Computational notebook: an antibody Fv against an XRE-family transcriptional regulator

The target was a DNA-binding transcriptional regulator of the XRE family from Pseudoxanthomonas, whose helix-turn-helix fold is of a kind that commonly recognizes DNA. The sequence used may be one domain of the full protein. Everything below about structure or binding was computed, not measured in an experiment.

Target: MVKVSDTLGKRLLQARSASGMTQGELAEAVGITQPSYSALERDISKSTSKIGSLARLLGVDAYWLETGEGAMRRSGLSEALTDYALPPETRRILHSLGKMTERKRKALLELISYSE

The site was a mostly helical surface with loops at its edges. It mixed acidic residues (E25, E28), basic ones (R16, R56, R73), small ones (A15, A18, S17, S19, G20, A29) and greasy ones (M21, L57, V60, W64, M72). The binder was an antibody Fv, with a heavy chain (VH) and a light chain (VL), each numbered sequentially from its own first residue.

Starting design: VH: EVQLVESGGGLVQPGGSLRLSCAASGFTDSNNNTHWVRQAPGKGLEWVAYIIPVINKPYYADSVKGRFTISADTSKNTAYLQMNSLRAEDTAVYYCARPGGPSEYTLERLLYWGQGTLVTVSS VL: DIQMTQSPSSLSASVGDRVTITCRASQSINDDLAWYQQKPGKAPKLLIYSASILKSGVPSRFSGSRSGTDFTLTISSLQPEDFATYYCQQDYSSSRTFGQGTKVEIK

A model of the two together, with the target as the first chain:
């Protein structure tokens, strides 16, 4: 399996196509114009403040949507941790922990406890 | 396993009402955008309605606007189609369909369909 | 609503034949078109989305293409299991209209 897309616009197109929403429906849902949304999919606009809303509506991981890194589909843990109240950097850290194998997670947590 | 099950079909007089349900199970993502599509006996497919449950936003075919209401109960993973002021031309098998959500293992759209429930509107 | 005009309404063909089904949109819909297969008594099954992208597990003898507002589903070598009715559907606008269908019969 080859992961799709190396841009925000391509990841948006992939996720929207899988969701069955039109550009107009998605744009309306997040409170932007359809031309503004289209510019994101066409890689004319390279970023947006609406990543969290888009990821929620499209059913994808916000970190993956923004960066192309990590898993595309949210797990139950990742879904809980994408609450809009968390800072972006904290959200990125928690998503990384949720994607690790149990062995790696335990090793990292043990390393952190020693630093106290 | 992924499953969609429609229910609530039956025989009803013109002007009557029915409520259809689409119960989903086995889906592991939060993307539950649900469509209703109908097919009259011996006829083609007709898209009826669509809902985006996260924002409770419905869309309708012109043929059913003002008479049908789509809704969703995300806690029960179920979508509904409330059909009022039914007419003979509403007689059809009603299917629900929804995506399974994107997967990092495939780049394709996944769209699941139920088996359909028959609505007959007859004097 | 965007009108989808599908032709022919039915056809008969032999195993091994190339079959072509067309669908014309009443306005530009970009590549926002899907093709479905439906067998008697069954729910529709998605074959092609975004005009030309084959769904995983669909045999490679199926293909889709677009020229302007004209869309084509092609079966390069018809097989006995391809007896079915085929529908196009636009998903450019919220009112996701279907074509009227094409019944394919095997001689």

In the starting model, the second VH loop (CDR-H2) lay along the helix carrying E25, E28 and A29, with K57 in a salt bridge to E28. The third VH loop (CDR-H3) covered the area around S17, A18, V60 and M72, while VL reached E25 and G20 through S94 and R96. This design was the first reference.

The first round made two substitutions, VH R109D and VL S94F. R109, in CDR-H3, hydrogen-bonded to the backbone of target S17 and lay against S17 and A18; S94, in CDR-L3, hydrogen-bonded to E25. Our model estimated that R109D with S94F diminished binding, and the reference stayed as it was. Neither new side chain could be placed reliably. Aspartate reverses the charge of arginine and phenylalanine cannot replace serine's hydrogen bond, so either change could have contributed; the pair does not separate them.

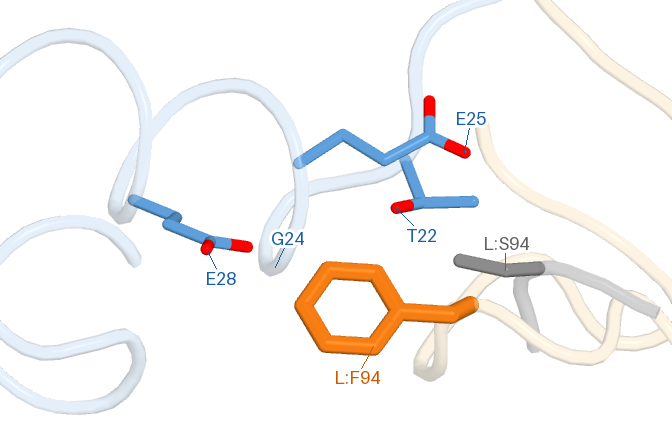
Close-up of VL S94F, old side chain gray, new one orange, with target residues T22, G24, E25 and E28 in blue. These views use one predicted model apiece and draw its polar contacts as dashes; only those that persist from model to model count as bonds in the text.

The second round combined VH Y59Q and VH P102V. Y59, in CDR-H2, rested against E25, and P102, in CDR-H3, sat against A18, V60 and M72. The Y59Q/P102V variant of this binder was predicted to be far weaker than the reference, which was kept. No trustworthy placement came out for either residue. Glutamine lacks tyrosine's aromatic ring, which may have mattered, but the share owed to each substitution is unknown.

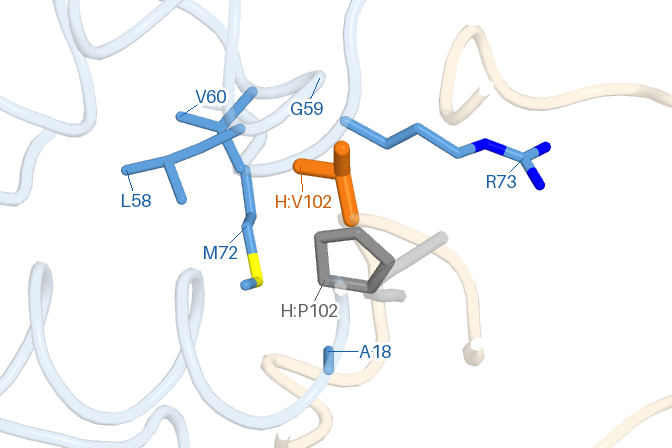
Close-up of VH P102V, the variant laid onto the earlier design's pose, with target residues A18, L58, G59, V60, M72 and R73.

The third round was VH S103P, in CDR-H3, where the serine only grazed M72. Entry for S103P: relative to the reference, predicted binding improved, and P103 was carried forward. The proline made no lasting contact with the target, and nearby P102 and L107 gave up contacts with V60 and V4. The contacts therefore do not explain the gain; proline's rigidity may have steadied the loop.

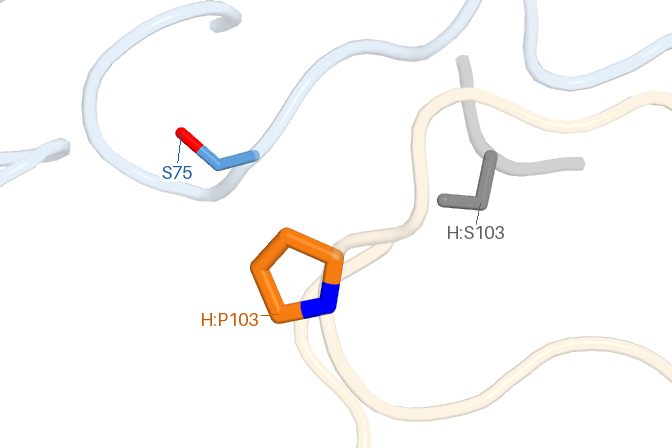
Close-up of VH S103P, the old binder laid onto the new pose, with target residue S75.

The fourth round was VH K57I. K57, in CDR-H2, held the salt bridge to E28. The model suggested that K57I left affinity for the target far lower than before, so lysine stayed. The isoleucine had no reliable placement. It carries no charge, and the likely cost was the loss of lysine's attraction to the acidic E28.

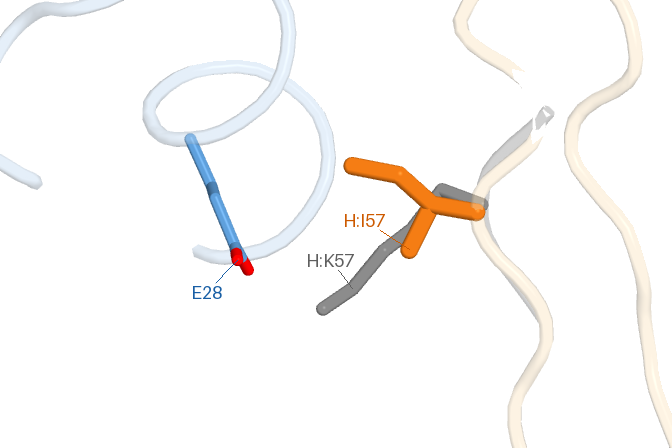
Close-up of VH K57I, the variant laid onto the earlier design's pose, with target residue E28.

The fifth round joined VH E104L to VL S94T. E104, in CDR-H3, made slight contact with the basic R73, while S94 hydrogen-bonded to E25 and rested against it. It was E104L with S94T whose consequences for binding were computed here: binding worsened greatly, and the reference was unchanged. Neither new residue was placed with confidence. Leucine drops the negative charge near R73, and threonine is bulkier than serine though it keeps a hydroxyl; which of these mattered more cannot be told.

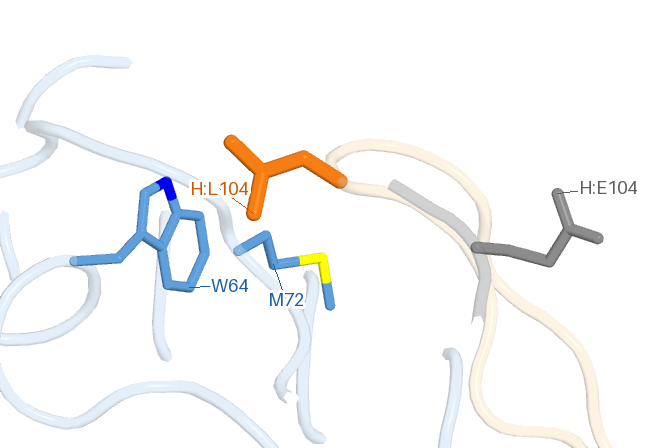
Close-up of VH E104L, the variant laid onto the earlier design's pose, with target residues W64 and M72.

The sixth round was VH P103T, at the CDR-H3 position that had no steady contact in the reference. Our model estimated that P103T strongly diminished binding, and P103 was retained. The threonine did not contact the target steadily either. The modelled pose shifted, and VH N33 gained a hydrogen bond to the backbone of S19, which evidently did not make up for the change. Contacts alone do not account for the drop, but serine and threonine both ranked below proline here, as expected if a rigid residue suits this loop.

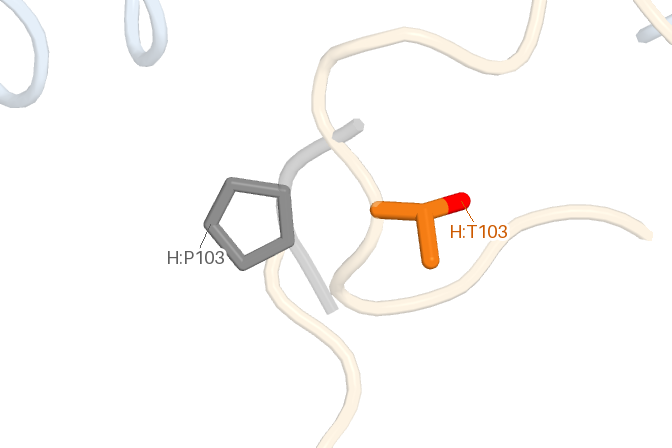
Close-up of VH P103T, the old binder laid onto the new pose, with no target residue close enough to be drawn.

The seventh round was VH N33Y. N33, in CDR-H1, touched M21 only lightly in the reference. The N33Y variant of this binder was predicted to be far weaker than the reference, and asparagine was kept. The tyrosine could not be placed reliably. It is much larger than asparagine, so crowding is a plausible cause.

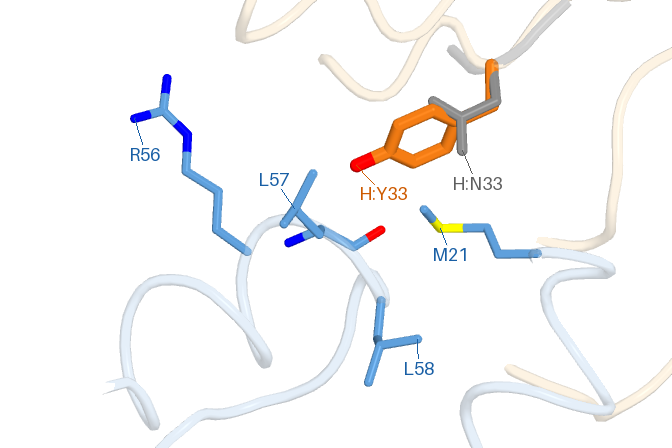
Close-up of VH N33Y, the variant laid onto the earlier design's pose, with target residues M21, R56, L57 and L58.

The eighth round paired VH Y59F with VL Y49Q. Y59 lay against E25, and Y49, a VL framework residue, brushed S17. Entry for Y59F with Y49Q: relative to the reference, predicted binding deteriorated badly, and neither was adopted. No dependable pose was found for either. Phenylalanine keeps the ring at 59 but loses the hydroxyl, while glutamine loses the ring at 49; both are possible causes, and the round cannot choose between them.

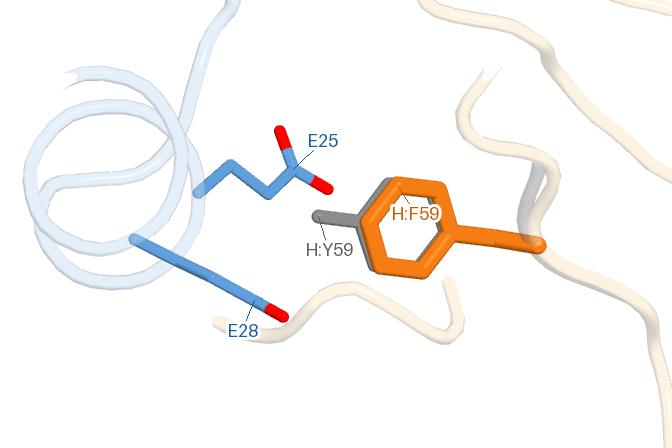
Close-up of VH Y59F, the variant laid onto the earlier design's pose, with target residues E25 and E28.

The ninth round was VH I52H. I52, in CDR-H2, was in contact with M21. The model suggested that I52H left affinity far lower than before, and isoleucine stayed. The histidine's position was not resolved with confidence. A polar ring is probably a poorer partner for the greasy M21 than an aliphatic side chain.

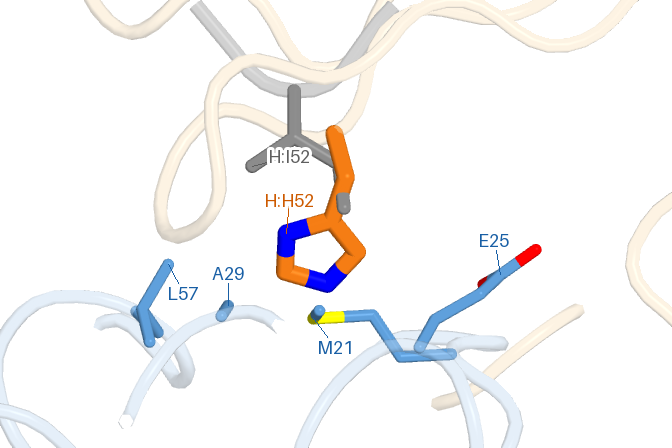
Close-up of VH I52H, the variant laid onto the earlier design's pose, with target residues M21, E25, A29 and L57.

The tenth round combined VH N31W and VH Y59N. N31, in CDR-H1, hydrogen-bonded to the backbone of R56, and Y59 rested against E25. It was N31W with Y59N whose consequences for binding were computed here: binding worsened greatly, and the reference held. Neither replacement had a reliable placement. Tryptophan cannot offer the same amide group, and asparagine has no ring, but the two effects remain entangled.

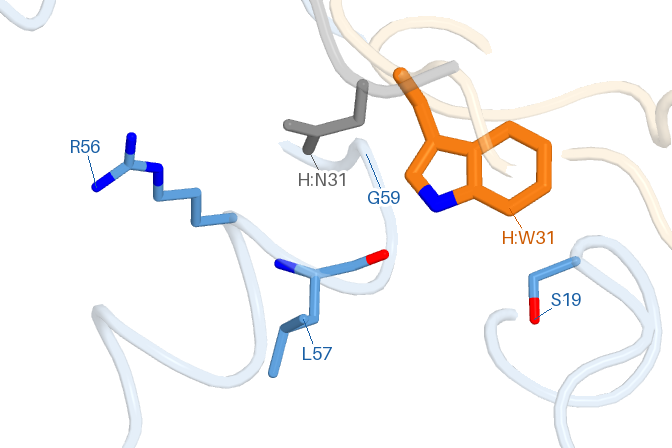
Close-up of VH N31W, the variant laid onto the earlier design's pose, with target residues S19, R56, L57 and G59.

The eleventh round joined VH V54L to VH L111I. V54, in CDR-H2, sat against R56 and L57; L111, at the end of CDR-H3, had no steady contact. Our model estimated that V54L with L111I boosted binding, and both were carried forward. L54 kept the contacts with R56 and L57, and I111 still had none. Elsewhere, E104 gained contact with A71 and a backbone-to-backbone hydrogen bond with M72, VL Y49 settled against S17, and VL S94 lost its packing against E25. Leucine's larger greasy surface may have helped beside L57, though the pair was not separated.

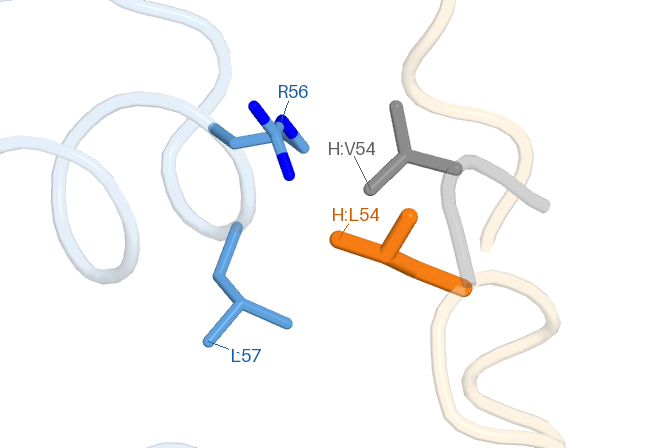
Close-up of VH V54L, with target residues R56 and L57.

The twelfth round was VH L110K, in CDR-H3, where the leucine had only marginal contact with A18. The L110K variant of this binder was predicted to be about the same as the reference in binding, and it was not carried forward. The lysine had the same marginal contact, which fits a position where the side chain matters little.

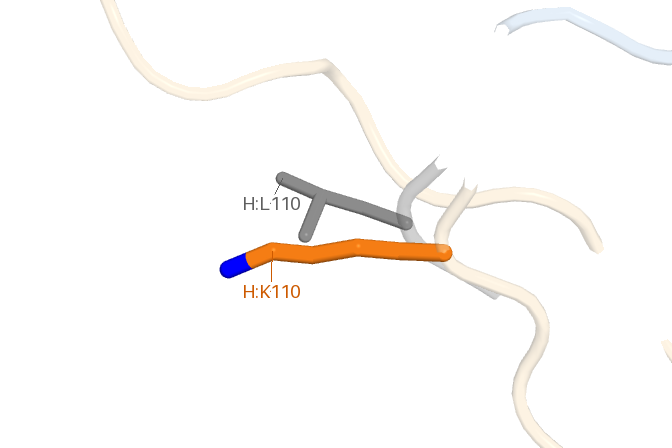
Close-up of VH L110K, with no target residue close enough to be drawn.

The thirteenth round combined VH P99Q with VH L110K. P99, at the start of CDR-H3, lightly touched S19, and L110 lightly touched A18. Entry for P99Q with L110K: relative to the reference, predicted binding improved, and both were carried forward. Q99 reached A18, S19 and G20, all lightly, while K110 stayed at the edge of A18. Since L110K alone had changed little, P99Q probably supplied the gain, by itself or together with the lysine; a polar side chain suits the small, partly polar patch there.

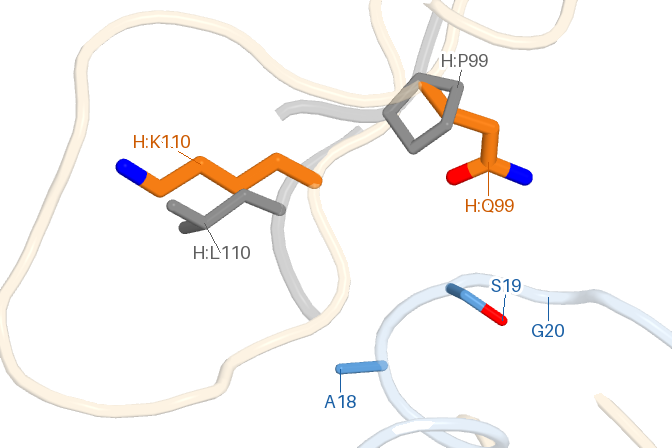
Close-up of VH P99Q and VH L110K, with target residues A18, S19 and G20.

The fourteenth round paired VH Y59G with VL R96H. In the reference, Y59 lay against E25 and hydrogen-bonded to E28, while R96, in CDR-L3, formed a salt bridge with E25 and a hydrogen bond to the backbone of G20. The model suggested that Y59G with R96H left affinity far lower than before, and neither was kept. G59 had no steady contact, and H96 only skimmed G20 and E25. Both sites lost interactions with acidic residues, so the blame cannot be divided.

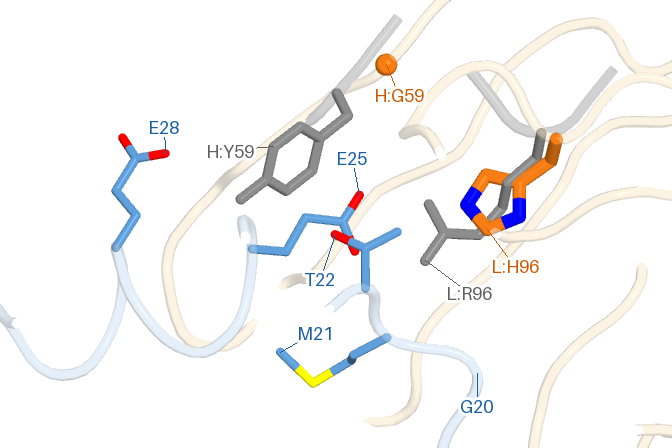
Close-up of VL R96H and VH Y59G, with target residues G20, M21, T22, E25 and E28.

The fifteenth round was VL Y49Q, with Y49 resting against S17. It was Y49Q whose consequences for binding were computed here: binding worsened, and tyrosine stayed. Q49 formed a hydrogen bond to S17, but this apparently did not repay the loss of the broad aromatic ring.

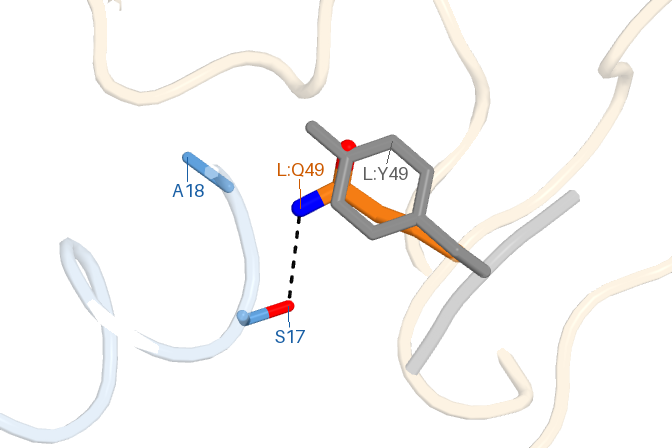
Close-up of VL Y49Q, with target residues S17 and A18.

The overall best was therefore the design from the thirteenth round: the starting sequence with P99Q, S103P, V54L, L110K and L111I, all in VH. It was predicted to bind far better than the start.

Final design: VH: EVQLVESGGGLVQPGGSLRLSCAASGFTDSNNNTHWVRQAPGKGLEWVAYIIPLINKPYYADSVKGRFTISADTSKNTAYLQMNSLRAEDTAVYYCARQGGPPEYTLERKIYWGQGTLVTVSS VL: DIQMTQSPSSLSASVGDRVTITCRASQSINDDLAWYQQKPGKAPKLLIYSASILKSGVPSRFSGSRSGTDFTLTISSLQPEDFATYYCQQDYSSSRTFGQGTKVEIK

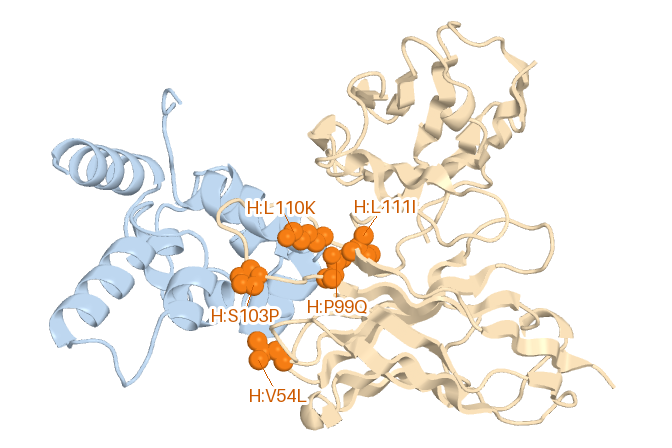
The whole final complex, target pale blue and binder pale orange, with the side chains that differ from the start as orange spheres.

Taken together, the predictions favor a binder that answers the target's acidic helix with positive charge and an aromatic ring. VH K57 should stay basic to pair with E28. VH Y59 is best left as tyrosine: glutamine, phenylalanine, asparagine and glycine all came with large predicted losses, though always beside a second substitution. VL R96 bridges E25 and G20, and its replacement by histidine was tested only alongside Y59G.

The greasy part of the site favors aliphatic side chains: isoleucine rather than histidine at VH 52 beside M21, and probably leucine at VH 54 beside L57. VH L107, modelled against Q14, A15, V60, W64 and M72, looks central but was never varied. Near S17, an aromatic residue at VL 49 is favored over glutamine, and VH R109 is best kept, though its swap to aspartate was not tested alone. In CDR-H3, proline at 103 is favored over serine or threonine, glutamine at 99 is promising, and 110 tolerates leucine or lysine. The predictions advise against tyrosine at VH 33, and give reason for caution about tryptophan at VH 31 and about changes to VL S94, which were seen only in combination.